The surface this antibody Fv covers is one face of an arginine-rich helix, together with the strand and loop leading into it, a nearby basic loop and a histidine on a neighboring helix. It belongs to a putative pre-16S rRNA nuclease from the Parcubacteria group. Every structure and outcome here is a computed prediction, and nothing has been measured.

Target: MKYLGIDYGAKRIGTAISDKDGRIAFPHRVIPNSRDAASRVARLVAEEHIAAIVIGDTRAVSGAANPVTKEAEEFAKRISAHTDIPVTRVWEAWSSIESTRYTEGAKNDASAAAIILQRFLDMRGGSVE

Starting Fv: VH: EVQLVESGGGLVQPGGSLRLSCAASGFNLDLFEINWVRQAPGKGLEWVSWIFLLAGEIYYADSVKGRFTISRDNAKNSLSLQMNSLRDEDTAVYYCARLASDADDDDKDVWGQGTTVTVSS VL: DIQMTQSPSSVSASVGDRVTITCRASQGIGYNAAWYQQKPGKAPKFLIYAADELASGVPSRFSGSGSGTDFTLTISSLQPEDFATYYCLQEYSPPLTFGGGTKVEIK

Structure prediction before any mutation:
């Protein structure tokens, strides 16, 4: 099952795609946060045969009591309206230590999207019990 | 290669109708937002409408609502713009366009050469 | 509808000059401004997206800036091929709206 990871940002949106088995996340591309962003996600889902979407927002790291912005949630809703596949929201803030470990190689929003997706895939494996 | 080609322009009297066509090659137009943009002689660019078939979304500028209709031509990789109740101010070159929103070569800006509509008595 | 007020409407300049064009949106549009170049008889050509990002193949003498309501296109050293009309476009929400255009002419 192939996953699409999304890192929402005010200016840019990072994307990542997993392998066919949903085990390893790879950075894909960065798209502008423009009116067609949800349409571009829908196209990517169709072209890459994505079966599920995971969306996060790394701006809300570091102890924010309410990390999800209104804009990020509205974008998740637009994606859900544009696709017929599951969209999982991962708005949880990371601890400072976890954030450092996962973001230490990140150079752009696509790398951050891969980190979000990889964390989800790793935690899902732990919760399969 | 990725291309858009408009056709169907011509001379028409006020109150008349024309049907423009936008043919796509090198990509599946259903997967992209496709726009109509017009430019009156000696004037600036005016956005007219767009369609995104994958999500079933269509929008029109207020100046053309109720008079213009975008539709998909079945069995073709093309769109139509049906223009009814034409007015002198609809005189323009009409472009169909895939408007880019980044520098990705797979999402690059694609414009047709334009087709001319002249509405005059 | 979101209006894009573009200024100036025209500019007379010489090769090598710095040219600055502005657009103001009637409401906040974040970074959702694009810039296009158009030469007579040709379709517009994409220059800038997301307020300040250069499109592929666009020379580095072009730059964009701004967010919210105020946006700027700058040509740092005007070249002969840059004499054209420039348009801003808001891509925040339909209906999409162009600025009125700025004609850059040889002095």

Binder residues carry H: or L: for the heavy or light chain, and target residues have no prefix, so H82 is a target histidine. Numbering is sequential along each chain, with no antibody scheme applied. Each design is compared with its parent, the best design up to that point.

## Design 1: H:D107L

H:D107L is predicted to leave binding about the same, so it is not kept. In CDR-H3, H:D107 forms salt bridges with R29, R40 and R43 and lies against R40, whereas leucine only grazes R40 and R43. You might expect that loss to hurt, and the contacts don't explain why it doesn't. Possibly the salt bridges do little more than repay the cost of stripping water from the charges.

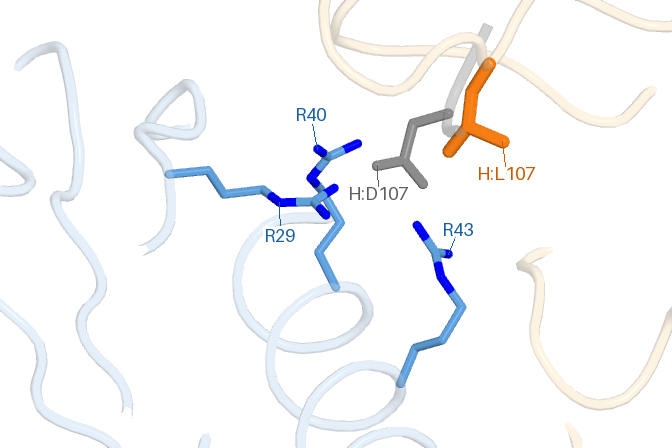
H:D107L with R29, R40 and R43, showing the old side chain in gray, the new one in orange and target residues in blue. Each close-up shows one of several predicted models, with close polar atoms joined by dashes; only those that persist from model to model count as bonds in the text.

## Design 2: H:E33S

This design carries H:E33S and underperforms the parent in predicted binding. H:E33, in CDR-H1, pairs with R35 and hydrogen-bonds to S39, although it also sits against the like-charged D36. With serine, the complex cannot be modelled reliably. The short, neutral side chain probably gives up more at R35 and S39 than it saves in repulsion.

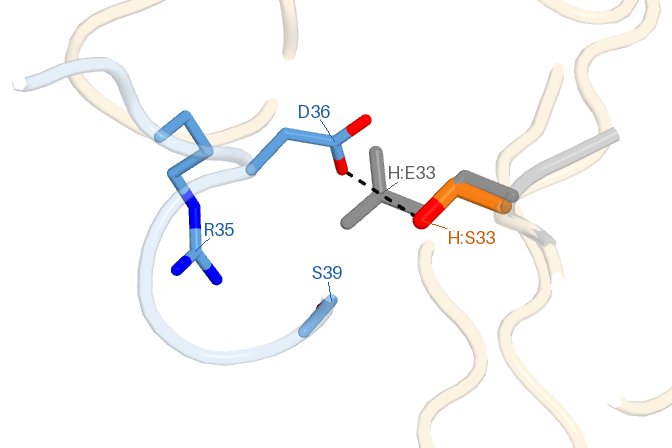
H:E33S with target residues R35, D36 and S39.

## Design 3: L:Y49F

For L:Y49F, the prediction is no real effect. This framework residue rests on P32 with either ring, which suggests that the hydroxyl adds little to the contact. The parent keeps its tyrosine.

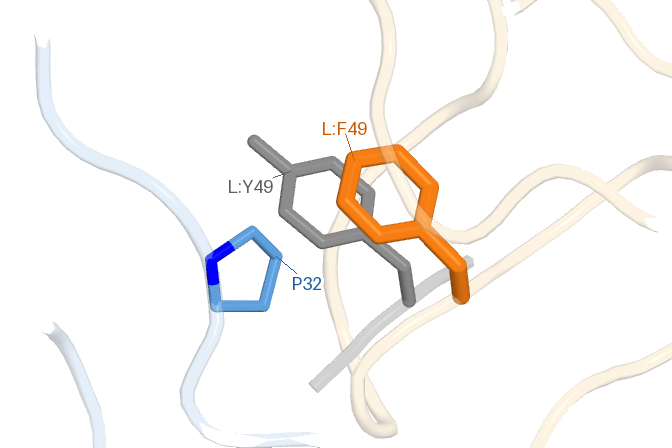
L:Y49F beside target residue P32.

## Design 4: H:A55V

H:A55V makes no appreciable difference to computed binding. Alanine and valine both touch H82 from CDR-H2. There seems to be room for a branched side chain but no reward for it, and alanine stays.

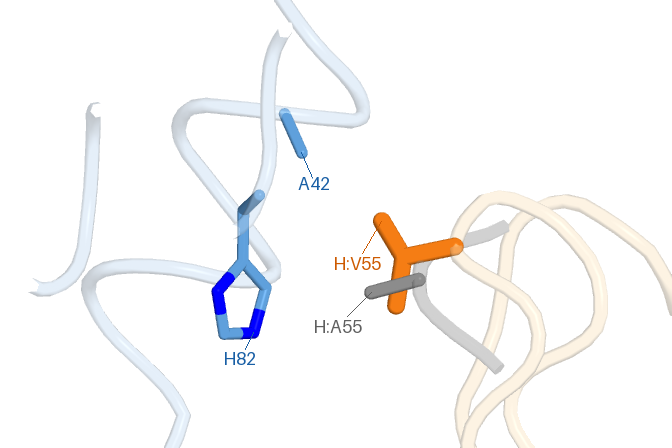
H:A55V with target residues A42 and H82.

## Design 5: H:F32Q

With H:F32Q, the binder falls behind the parent in predicted binding. The CDR-H1 phenylalanine lies against R43, while the glutamine variant has no dependable placement on the target. An aromatic face suits arginine through stacking and cation–π attraction, which a flexible amide is unlikely to replace.

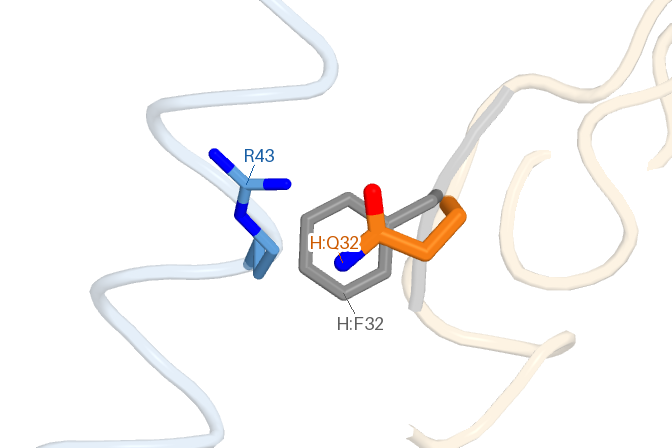
H:F32Q beside target residue R43.

## Design 6: H:E33Q

The computed verdict on H:E33Q is strongly unfavorable. Glutamine keeps roughly the size of glutamate and can still hydrogen-bond, but it cannot form the salt bridge to R35, and no trustworthy complex emerges. Taken with serine, this points to the negative charge as the important feature. Why glutamine fares worse than serine is unclear.

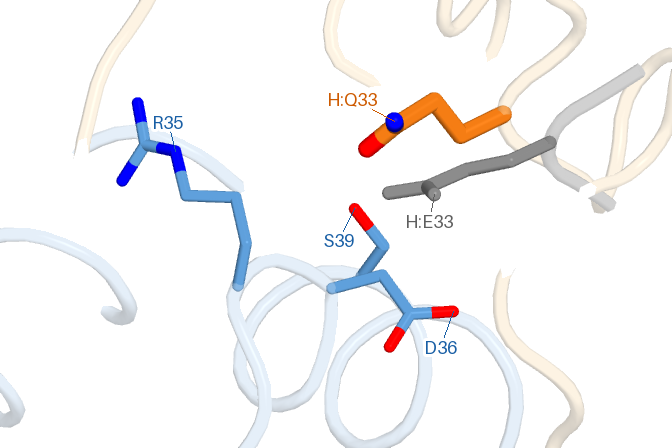
H:E33Q with target residues R35, D36 and S39.

## Design 7: H:L54I

H:L54I is predicted to weaken binding sharply. The CDR-H2 leucine sits on A42 in the helix, and the isoleucine model is too uncertain to read contacts from. Since the two are isomers, shape is the likely issue: branching next to the backbone may crowd the helix or distort the binder's loop.

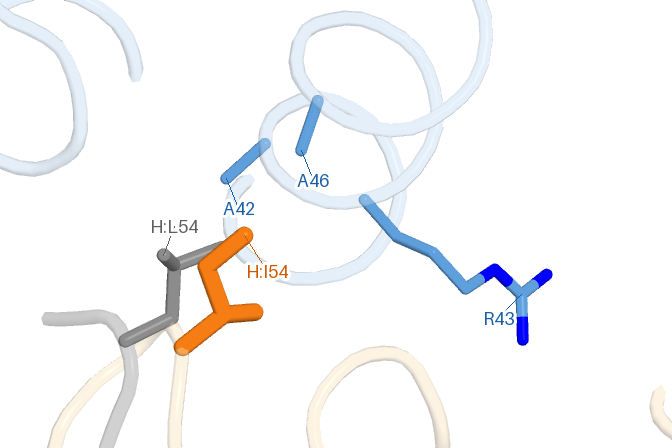
H:L54I with target residues A42, R43 and A46.

## Design 8: H:F32M

The binder carrying H:F32M trails the parent in modelled binding. The ring that meets R43 is gone, and no convincing arrangement is found with methionine. As both a polar and a hydrophobic replacement lose ground, the flat aromatic shape probably matters more than greasiness alone.

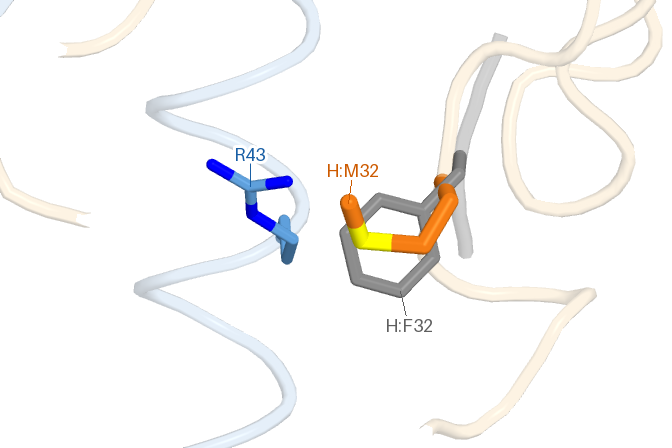
H:F32M beside target residue R43.

## Design 9: H:L31E

For H:L31E, the prediction is very unfavorable. In CDR-H1, H:L31 leans on R43 and hydrogen-bonds to it through the backbone; glutamate leaves the binding geometry unresolved. An acid next to arginine looks attractive, but E47 is also close. Lost nonpolar packing and repulsion from E47 are plausible causes.

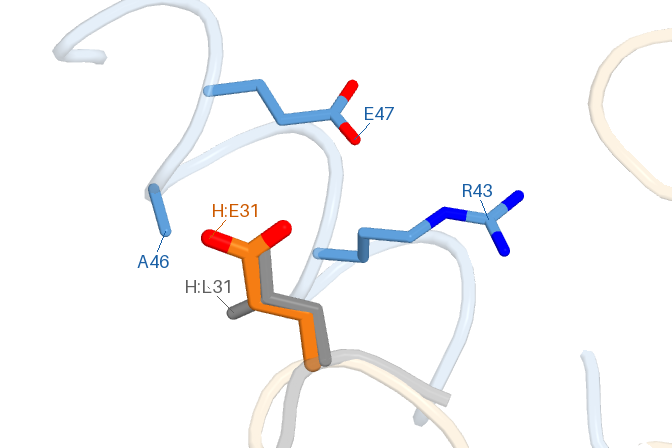
H:L31E with target residues R43, A46 and E47.

## Design 10: H:D104E

H:D104E has essentially no effect on predicted binding. The CDR-H3 aspartate forms a salt bridge with R29, whereas the longer glutamate simply rests against it. That particular ion pair appears dispensable, and the starting Fv is still the parent.

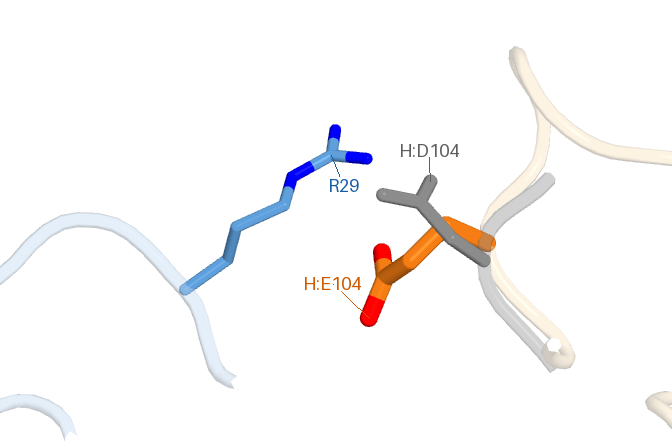
H:D104E beside target residue R29.

## Design 11: L:G30S

This design carries L:G30S and outperforms the parent in predicted binding, so it becomes the new parent. The CDR-L1 glycine has no persistent target contact, and serine only brushes A10. Elsewhere, L:N32 comes to lie against S34, and H:D107 loses its salt bridge to R29. The benefit may be indirect, with serine restricting a flexible loop to a useful conformation.

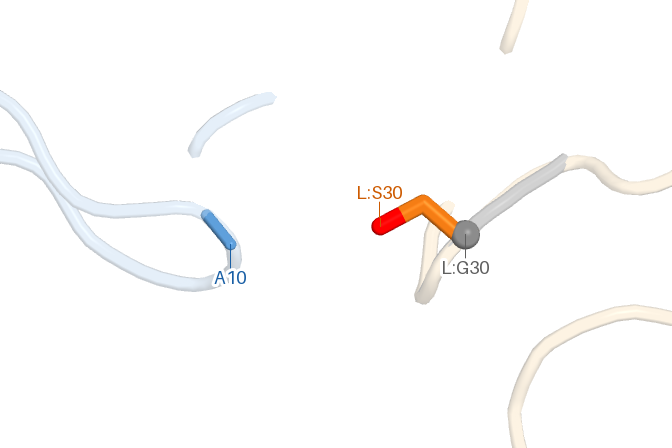
L:G30S beside target residue A10.

## Design 12: H:F32Y

The computed effect of H:F32Y is neutral, and phenylalanine stays. Tyrosine lies against R43 just as phenylalanine does. Its tolerance, where glutamine and methionine both cost something, supports the idea that this position needs an aromatic ring.

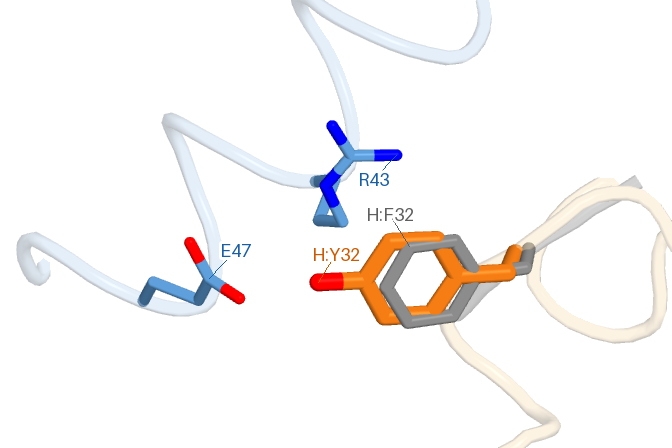
H:F32Y with target residues R43 and E47.

## Design 13: L:E91Q

L:E91Q improves predicted binding and is carried forward alongside L:G30S. This CDR-L3 residue makes the same backbone-to-backbone hydrogen bond with R35 before and after. Farther away, H:D104 gains a salt bridge to R40, and H:L31 loses its backbone hydrogen bond to R43. The local contact doesn't explain the gain, though the glutamate has no salt bridge to the target, and a neutral amide may be cheaper to bury.

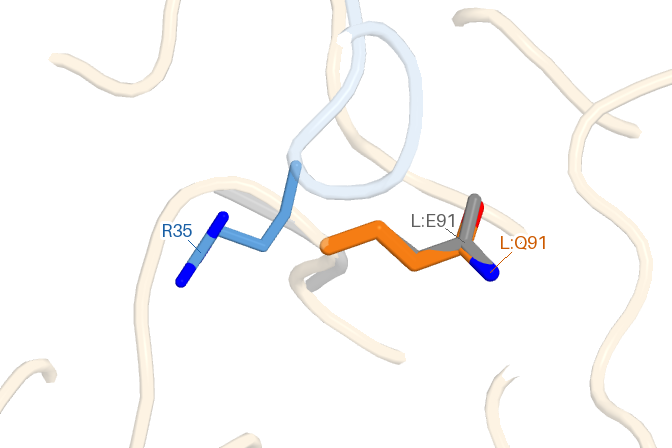
L:E91Q beside target residue R35.

## Design 14: L:P94D

With L:P94D, the binder far surpasses the parent in predicted binding and takes its place. Proline makes no lasting contact from this CDR-L3 position, while aspartate lies against R35 and forms a salt bridge with it. R35 now has acidic partners from both chains, a likely source of the gain, though removing proline may also relax the loop. Meanwhile, the close approach of H:E33 to the like-charged D36 disappears, as does the salt bridge between L:E53 and R12.

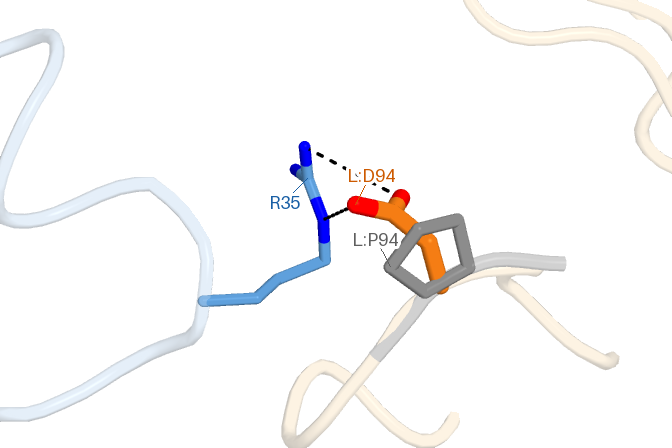
L:P94D beside target residue R35.

## Design 15: L:Y31E

For L:Y31E, the prediction is little or no effect, so it is not adopted. The CDR-L1 tyrosine rests against K11, and glutamate keeps that contact while adding a salt bridge. An ion pair with a flexible loop lysine may be worth no more than the ring it replaces.

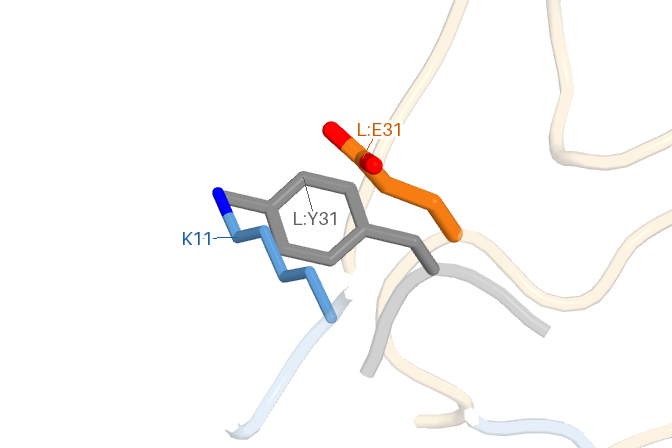
L:Y31E beside target residue K11.

## Design 16: H:E57S

H:E57S leaves modelled binding about where it is, and the parent stands. In CDR-H2, glutamate touches H82 and hydrogen-bonds to it, whereas serine makes no consistent target contact. The interaction evidently contributes little on balance.

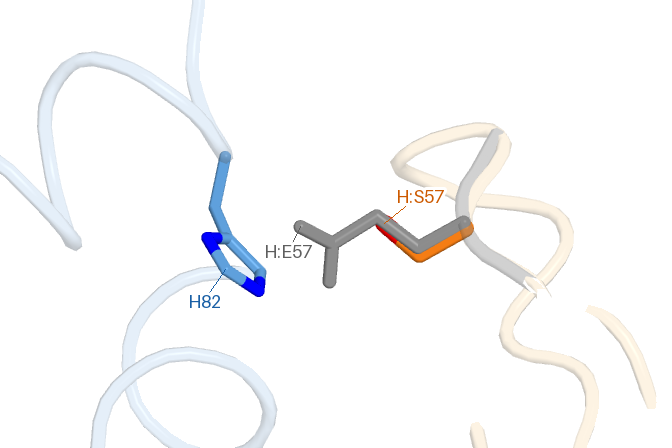
H:E57S beside target residue H82.

## Design 17: H:E57D

The binder carrying H:E57D matches the parent in predicted binding and does not replace it. Aspartate keeps the hydrogen bond to H82 but loses the packing. With glutamate, aspartate and serine all comparable, this position looks permissive.

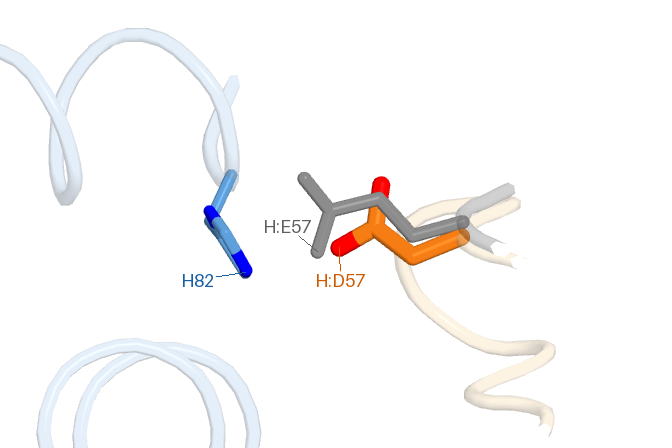
H:E57D beside target residue H82.

## What this target wants

The best overall is design 14, which carries L:G30S/L:E91Q/L:P94D. It has a confidently modelled interface and is predicted to bind far better than the start.

Final Fv: VH: EVQLVESGGGLVQPGGSLRLSCAASGFNLDLFEINWVRQAPGKGLEWVSWIFLLAGEIYYADSVKGRFTISRDNAKNSLSLQMNSLRDEDTAVYYCARLASDADDDDKDVWGQGTTVTVSS VL: DIQMTQSPSSVSASVGDRVTITCRASQGISYNAAWYQQKPGKAPKFLIYAADELASGVPSRFSGSGSGTDFTLTISSLQPEDFATYYCLQQYSDPLTFGGGTKVEIK

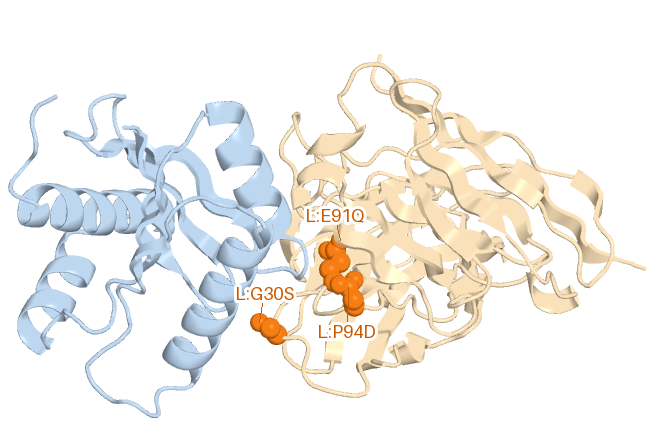
The whole final complex, with the target in pale blue, the binder in pale orange and the side chains of L:G30S/L:E91Q/L:P94D as orange spheres.

The predictions favor surrounding R35, with acids at H:33 and L:94, packing from H:W50 and H:L96, and a backbone hydrogen bond from L:91, where neutral glutamine is preferred to glutamate. Along the helix they favor shape-matched nonpolar residues: leucine at H:31 against R43 and E47, phenylalanine or tyrosine at H:32 against R43, and leucine at H:54 over A42 and A46. In CDR-L1, serine is preferred to glycine at L:30, perhaps because it helps seat L:N32 against N33 and S34.

The changes to avoid, on these predictions, are neutralizing H:E33, removing the ring at H:32, putting glutamate at H:31 and swapping H:L54 for isoleucine. The individual changes tried at H:55, H:57, H:104, H:107, L:31 and L:49 make little difference, even when a salt bridge comes or goes. So although the site is rich in basic residues, the modelled benefit of an acid depends on where you put it, and it is clearest when the side chain pairs with R35.